Biochemist: Which surface does this nanobody cover on our target, a blue (type 1) copper domain-containing protein from Nitrososphaerota?

The target sequence is: MKQTIKENTVDIVGIESPFFSPNIINVLPRQTITFDNIDGNQHTITSVKAGTIEPDGKFDSKLLAPGKKFEITLNEKGTYEYFCAVHPPMRGKIIIS

The starting nanobody is: EVQLVESGGGLVQAGDSLRLSCTASGRTSSIHIVAWFRQAPGKEREFVSVIVLAIRSTDYADSVRGRFSISADSAKNTVYLQMNSLKPEDTAVYYCAVITGYRYVNLNDEKDYDHWGQGTQVTVSS

Structure prediction before any mutation:
């Protein structure tokens, strides 16, 4: 049996730390990053200005229902912070390097 | 210290449209999620629609999806529910409700909403 190993995937796990698994992910430029909502509640993946909850418009999943996925690619190297707009303490980072 | 006032309800015929308004006062800066619920006679209150204000992301109960639209005018501290193609089964008291603060919530669960308006009656005759 061939097991599929998923790279560049963040699980949205919800109520308890780390909320996102992994909460920091390193990805090469232009590779697809998949967010998989495995929690029972709706969430968002919303990019923010560093250190804030202010949306910066780089990506936004909108409300993402349980069992749904959100995919992005990022071309420029750097650190991208994001949060769940429904549950602002849920935060994560993407490092493109 | 958040107060919510609904308006715009009334008696209409099937196929008509109505727009409900929910205007907030008091500590409105603490409001980040606004929803509409409704309660028909003899039934439990049910989720209708929600907006996450910071990103204007919305969701709807399946029974109203495609017919109802929620929107916000932040300058007026007002959230609207546009109800198109109304049916007799849409007859209910419509309530707006808000979540203040940042905690783990289920957007569809009335128990997670902190403040409620008094409701506005919508009656759709056949």
């Amino acid at each position: 049996m061939k097991q599929t190993i998923k790279e560049n995937t963040v699980d949205i796990v919800g109520i308890e730390s780390p909320f996102f698994s992994p909460n920091i992910i390193n990805v090469l430029p232009r590779q697809t990053i998949t967010f998989d909502n495995i929690d029972g509640n709706q969430h968002t993946i919303t990019s923010v200005k560093a250190g804030t909850i202010e949306p910066d418009g780089k990506f936004d999943s909108k409300l993402l229902a349980p069992g749904k996925k959100f995919e992005i690619t990022l071309n420029e190297k750097g650190t991208y912070e994001y949060f769940c707009a429904v549950h602002p303490p849920m935060r994560g980072k993407i490092i493109i390097s | 210290e958040v107060q919510l006032v609904e308006s715009g309800g009334g008696l209409v015929q099937a196929g008509d449209s109505l727009r409900l308004s929910c205007t907030a006062s008091g500590r409105t800066s603490s409001i980040h999620i606004v929803a509409w619920f409704r309660q028909a006679p003899g039934k439990e209150r049910e989720f209708v629609s929600v907006i996450v204000l910071a990103i204007r992301s919305t969701d709807y109960a399946d029974s109203v999806r495609g017919r109802f639209s929620i929107s916000a005018d932040s300058a007026k501290n007002t959230v609207y529910l546009q109800m198109n193609s109304l049916k007799p089964e849409d007859t209910a008291v419509y309530y707006c409700a808000v979540i203040t603060g940042y905690r783990y919530v289920n957007l569809n669960d009335e128990k997670d909403y902190d403040h409620w308006g008094q409701g506005t009656q919508v009656t759709v005759s056949s």

Structural biologist: It covers a patch of loops. Every structure and binding effect we discuss is predicted by computation rather than measured. Numbering runs sequentially along each chain, without an antibody scheme.

In the binder's CDR3, Tyr104 lies against target Gly14, Ile15 and Asn41, Tyr102 against Pro88 and Pro89, and Leu107 against Leu63 and Val86. CDR2 meets target Gln42, Thr44, Lys62, Leu63 and Ala85, while CDR1 reaches Val86.

Biochemist: How would you classify binding after the binder change Ser57Ile: increased, decreased or unchanged?

Structural biologist: Essentially unchanged in the prediction, so serine stays. This CDR2 serine rests against target Lys62 and hydrogen-bonds to the Leu63 backbone, whereas isoleucine packs against Thr44 and Leu63. Binder His32 gains contacts while Ile33, Val52 and Ile55 lose some, so gains and losses may cancel.

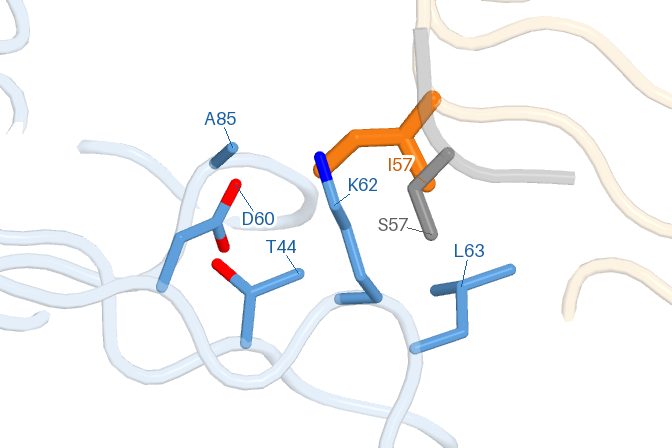
Ser57Ile, with the old side chain gray, the new one orange and target residues, including Thr44, Lys62 and Leu63, blue. In every panel, a dashed line is a polar contact in that particular model; only those that persist from model to model count as bonds in the text.

Biochemist: I'm tempted to drop Tyr104Pro from the panel. Would I miss a better binder?

Structural biologist: No, drop it; predicted binding falls sharply. Besides its packing, the tyrosine hydrogen-bonds to target Asp39 and Asn41. Proline has neither the aromatic ring nor the hydroxyl, and it restricts the backbone. This candidate cannot be placed reliably, so its contacts are unknown.

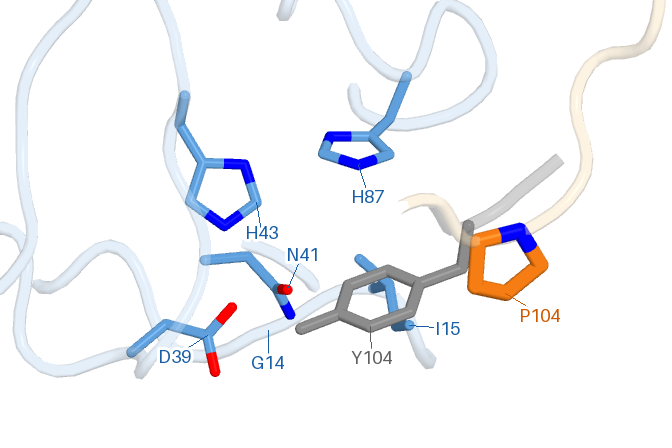
Tyr104Pro beside target Gly14, Ile15, Asp39 and Asn41.

Biochemist: Does Tyr104Ser compromise binding relative to the running best?

Structural biologist: Yes, it is predicted to compromise it severely, and no dependable pose emerges. Serine keeps a hydroxyl, but is probably too short to reach target Asp39 and Asn41 or cover Ile15 as tyrosine does.

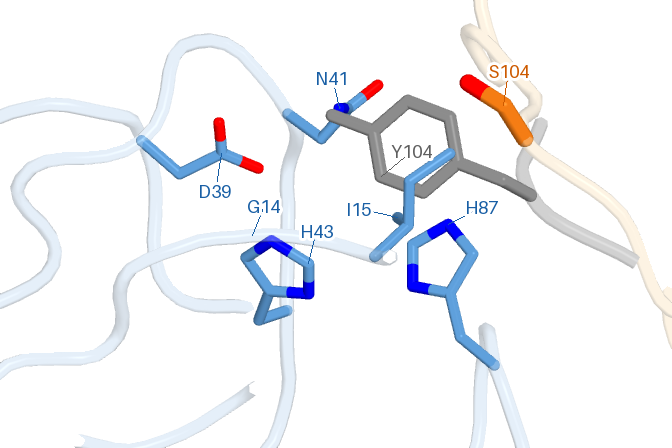
Tyr104Ser with target Gly14, Ile15, Asp39 and Asn41.

Biochemist: Would Val105Lys disrupt binding?

Structural biologist: Yes, modelled binding is badly disrupted. This CDR3 valine hydrogen-bonds through its backbone to target Asn41 and His87. A long, charged side chain may be hard to accommodate where the backbone approaches so closely, though there is no trustworthy pose to confirm that.

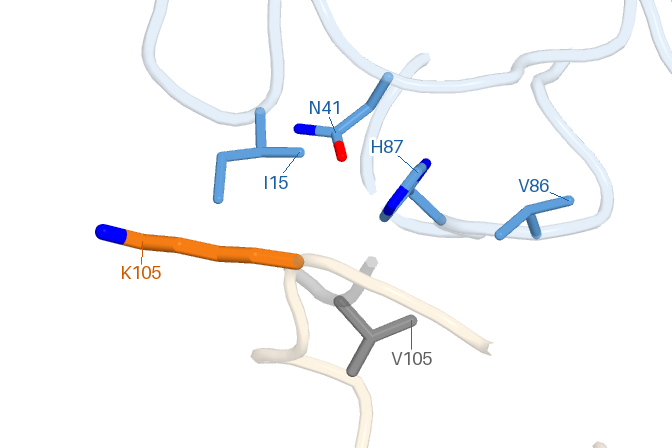
Val105Lys near target Ile15, Asn41, Val86 and His87.

Biochemist: Can you tell me whether Asp59Val damages the interface?

Structural biologist: Yes, binding is expected to suffer greatly. The CDR2 aspartate hydrogen-bonds to target Gln42, which valine's hydrocarbon side chain cannot do. Losing that polar partner is a plausible cause, but the candidate's placement is uncertain.

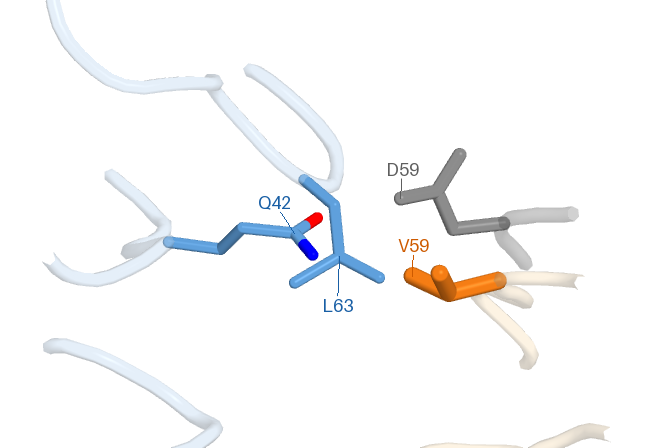
Asp59Val beside target Gln42 and Leu63.

Biochemist: Consider Thr58Leu. Does it raise, lower or preserve binding?

Structural biologist: It lowers predicted binding. Either residue at this CDR2 position only grazes target Leu63. Farther away, binder Asn106 loses its packing against target Asn41, but the local contacts don't explain the decline.

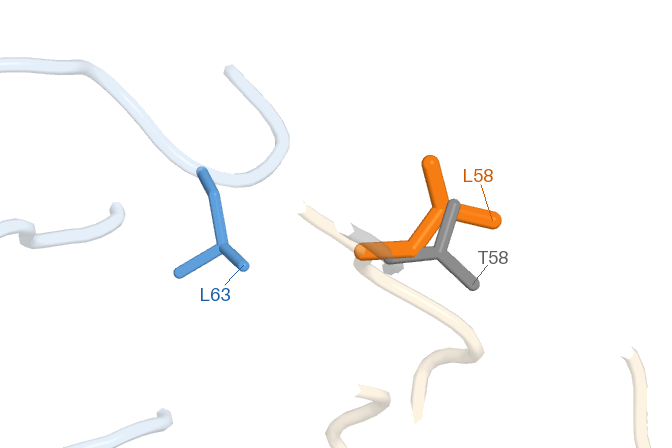
Thr58Leu next to target Leu63.

Biochemist: With Asn108Tyr, is binding increased, decreased or unchanged?

Structural biologist: Computed binding is about unchanged, so the starting design remains the running best. The CDR3 asparagine hardly meets target Gln42, while tyrosine rests against it. Binder His32 and Asn106 gain hydrogen bonds, but Ile33, Ser57 and Tyr102 lose packing, perhaps offsetting the gain.

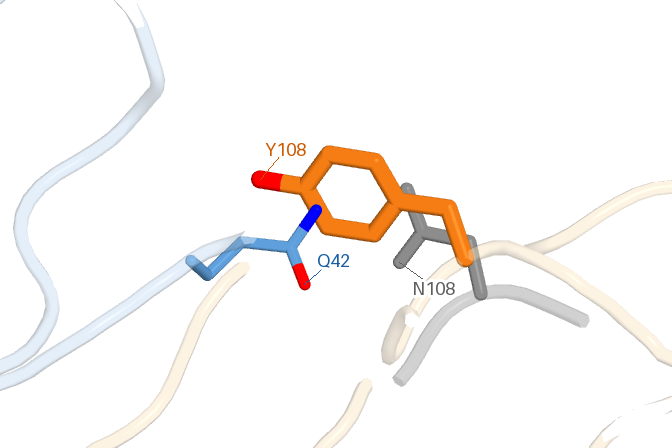
Asn108Tyr beside target Gln42.

Biochemist: If I drop Ile33Val, am I missing a better binder?

Structural biologist: No, predicted binding declines. In CDR1, isoleucine reaches target Val86, whereas the shorter valine makes no consistent contact. Binder Tyr102 also loses target Pro89, and binder Tyr104 loses target Gly14, suggesting an effect on how CDR3 sits.

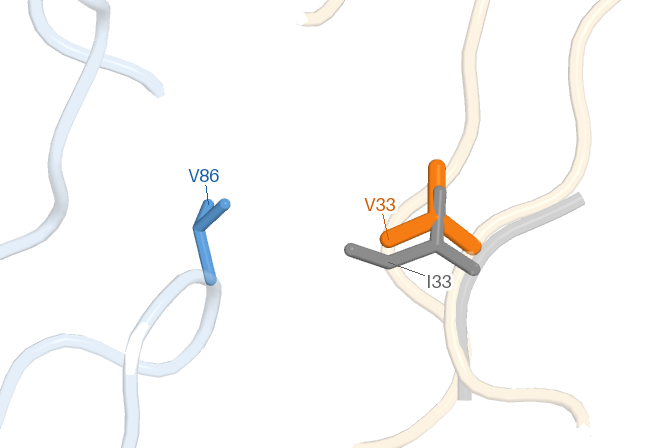
Ile33Val with target Val86.

Biochemist: Does Ser57Ala compromise binding relative to the running best?

Structural biologist: No, it's a predicted improvement, and it becomes the running best. Alanine gives up serine's hydrogen bond to the target Leu63 backbone but packs against both Lys62 and Leu63. A methyl group may suit their hydrocarbon portions better than a hydroxyl that must shed water. The gain comes despite binder Ile33 easing away from target Val86.

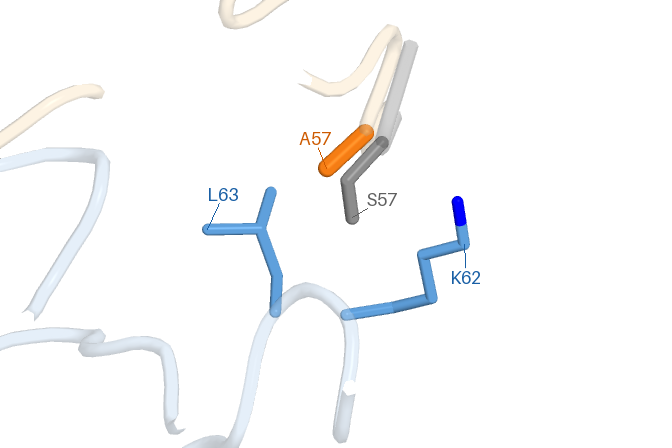
Ser57Ala beside target Lys62 and Leu63.

Biochemist: Would adding Ile33Leu disrupt binding?

Structural biologist: Yes, heavily, according to the prediction. Both isomers only brush target Val86 in this background. Binder Ile55 gains packing against target Thr46 and Asp60, but binder Tyr104 loses target Gly14, and Val105 loses its backbone bond to target Asn41. Again, the cost may arise indirectly, through CDR3.

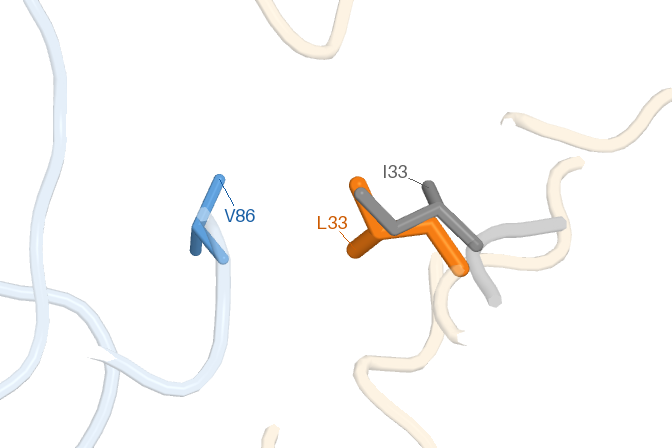
Ile33Leu near target Val86.

Biochemist: Could you tell me whether Asp59Asn damages the interface?

Structural biologist: Binding is expected to hold, though the change isn't carried forward. Asparagine keeps the hydrogen bond to target Gln42, and binder Asn108 also bonds to that residue. Alongside the valine result, this suggests that hydrogen bonding matters more here than negative charge.

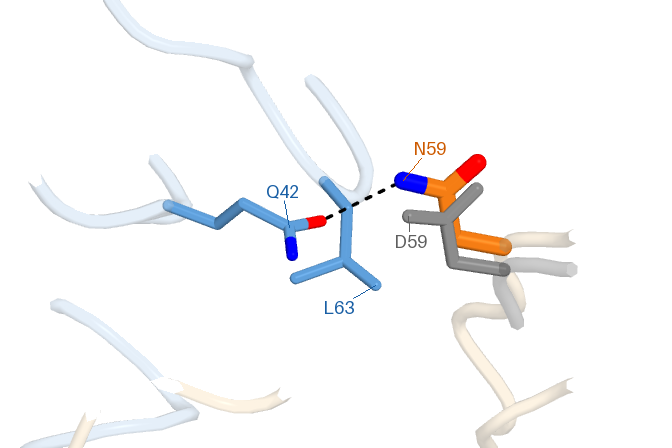
Asp59Asn with target Gln42 and Leu63.

Biochemist: Take Asn108His. Does it raise, lower or preserve binding?

Structural biologist: It preserves modelled binding, and asparagine stays. Histidine hydrogen-bonds to target Gln42, which asparagine only skims. As with tyrosine here, an added contact brings no clear benefit.

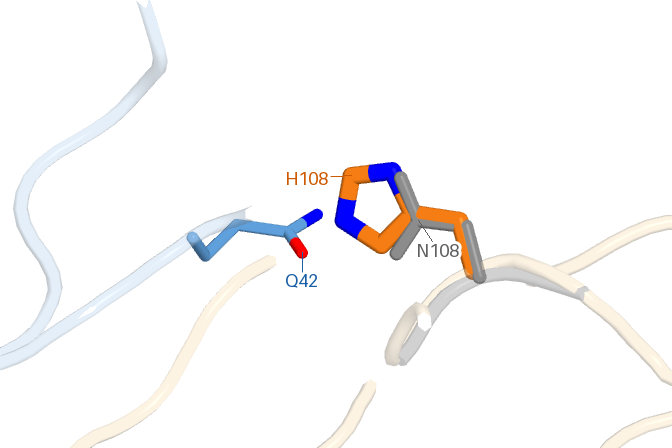
Asn108His next to target Gln42.

Biochemist: How would you classify binding with Asn106Tyr: increased, decreased or unchanged?

Structural biologist: Increased, in the prediction, so it joins Ser57Ala in the running best. With Ala57 present, this CDR3 asparagine makes only glancing contact with target Asn41, whereas tyrosine packs against it. The broad ring plausibly covers more of a residue that binder Tyr104 and Val105 already hold by hydrogen bonds.

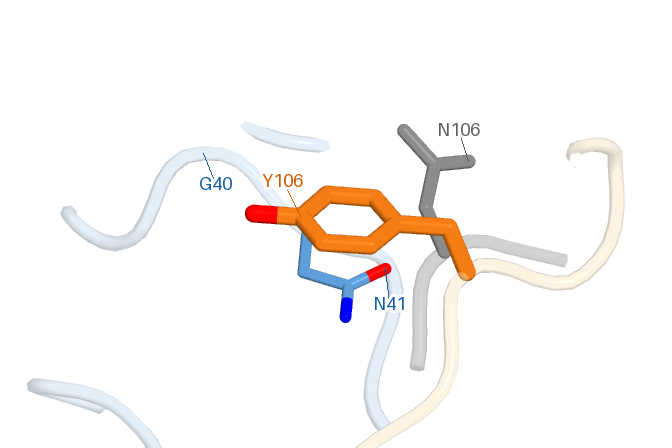
Asn106Tyr beside target Gly40 and Asn41.

Biochemist: I'm inclined to leave out Val105Phe. Would that cost me a better binder?

Structural biologist: No, leave it out; computed binding drops steeply. Phenylalanine keeps the backbone bonds to target Asn41 and His87 and adds packing against Val86. However, neighbouring binder Tyr104 picks up target Phe19 and Pro89 while losing its hydrogen bonds to Asp39 and Asn41 and its packing against Asn41. The extra bulk appears to displace a more valuable neighbour.

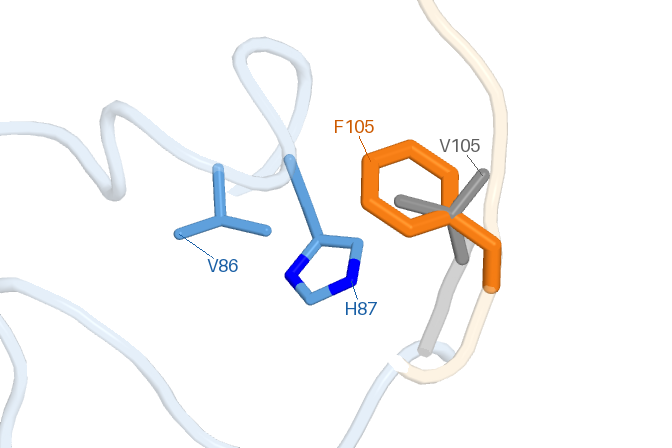
Val105Phe with target Val86 and His87.

Biochemist: Does Tyr104Pro compromise binding now that the running best carries Ala57 and Tyr106?

Structural biologist: Yes, the predicted loss is again large. Tyrosine here lies against target Gly14, Ile15, Asn41 and His87 and hydrogen-bonds to Asp39 and Asn41. Proline retains only the Ile15 contact, and the changes elsewhere evidently don't compensate.

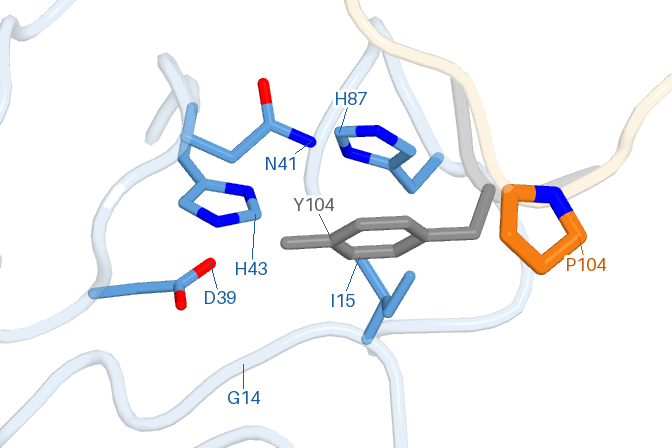
Tyr104Pro among target Gly14, Ile15, Asp39, Asn41 and His87.

Biochemist: Would Tyr104Ile disrupt binding?

Structural biologist: Yes, modelled binding is far weaker. Of tyrosine's partners, isoleucine keeps only target Ile15. Binder Tyr102 also loses target Ile53, and Val105 loses its backbone bond to target Asn41. Hydrophobic character alone seems insufficient at this partly polar site.

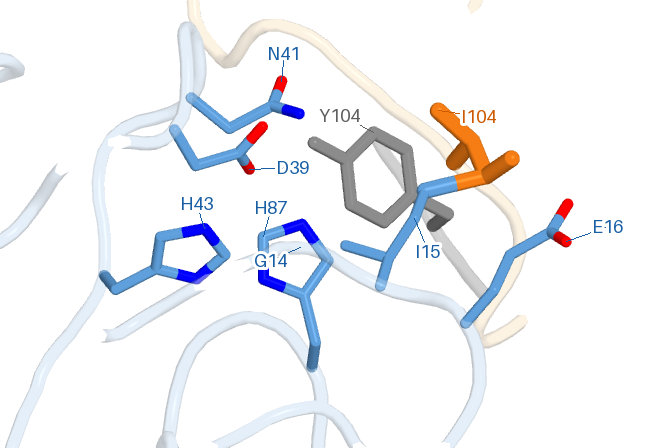
Tyr104Ile near target Gly14, Ile15, Glu16, Asp39 and Asn41.

Biochemist: Can you say whether Ala57Met damages the interface?

Structural biologist: Yes, binding is expected to suffer badly. Alanine fits against target Lys62 and Leu63, while methionine yields no reliable arrangement. Since isoleucine is tolerated in the starting design, methionine's longer reach may be the problem, more than bulk as such.

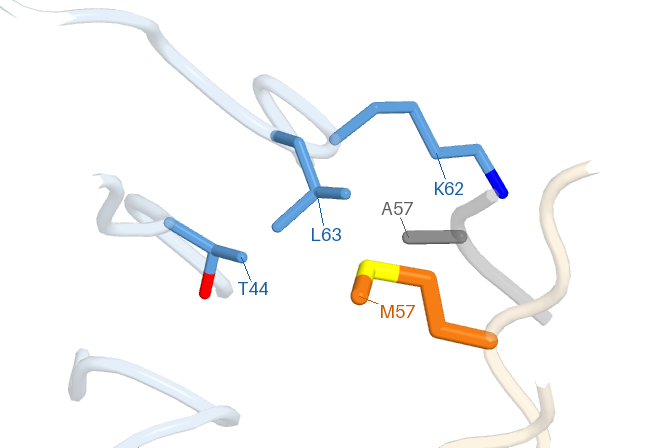
Ala57Met beside target Thr44, Lys62 and Leu63.

Biochemist: Consider Val52Phe. Does it raise, lower or preserve binding?

Structural biologist: It greatly lowers predicted binding. This CDR2 valine sits against target Ala85, where a phenyl ring may not have room. That remains an inference, because the candidate has no convincing placement.

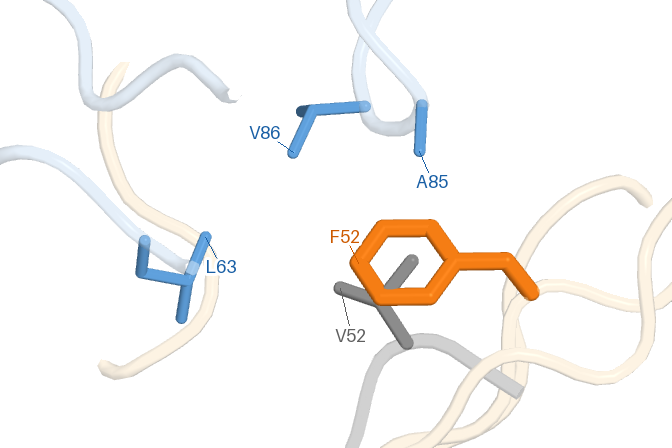
Val52Phe with target Leu63, Ala85 and Val86.

Biochemist: Does Tyr104Thr leave binding increased, decreased or unchanged?

Structural biologist: Strongly decreased, by the prediction. Threonine touches target Ile15 but loses tyrosine's other packing and its bonds to Asp39 and Asn41. As with serine, a hydroxyl close to the backbone seems no substitute for one at the end of a ring.

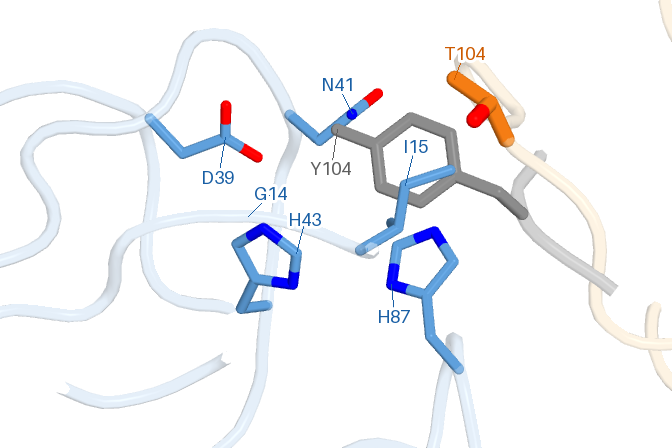
Tyr104Thr among target Gly14, Ile15, Asp39, Asn41 and His87.

Biochemist: Which design is best overall?

Structural biologist: The one carrying Ser57Ala and Asn106Tyr. It is predicted to bind far better than the start, with moderate confidence in its modelled interface.

Its sequence is: EVQLVESGGGLVQAGDSLRLSCTASGRTSSIHIVAWFRQAPGKEREFVSVIVLAIRATDYADSVRGRFSISADSAKNTVYLQMNSLKPEDTAVYYCAVITGYRYVYLNDEKDYDHWGQGTQVTVSS

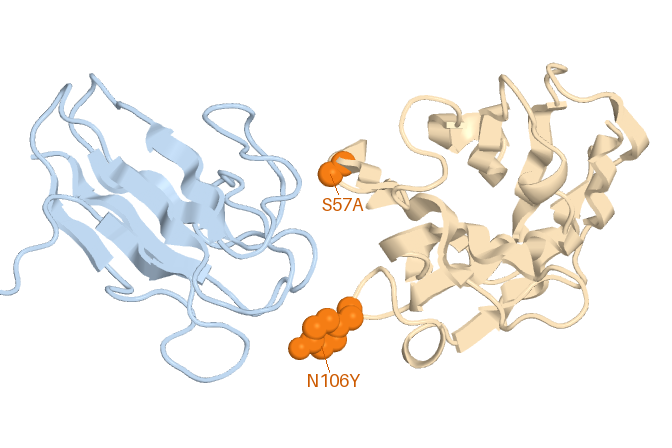
The whole final complex, with the target pale blue, the binder pale orange and the Ser57Ala and Asn106Tyr side chains as orange spheres.

Biochemist: So what does this target want from a binder?

Structural biologist: The predictions favor a CDR3 gathered around target Asn41. Binder Tyr104 supplies both ring packing and hydrogen bonds, a compact Val105 bonds through its backbone, and Tyr106 adds packing. Binder Tyr102 covers target Ile53, Pro88 and Pro89, and binder Leu107 covers target Leu63 and Val86, although neither position is varied here. Nor are binder His32 and Ile55, which also make contact.

In CDR2, they favor a small, nonpolar alanine at 57, valine at 52 and a hydrogen-bonding aspartate or asparagine at 59. Binder Ile33 and Thr58 fare better than their replacements despite little direct contact, while position 108 accepts tyrosine or histidine without clear gain.

They argue against replacing Tyr104 with proline or a smaller polar or aliphatic residue, and against phenylalanine at 52 or 105, lysine at 105, methionine at 57 and valine at 59. An extra contact appears to be a poor trade whenever it disturbs the hydrogen bonds around target Asp39 and Asn41.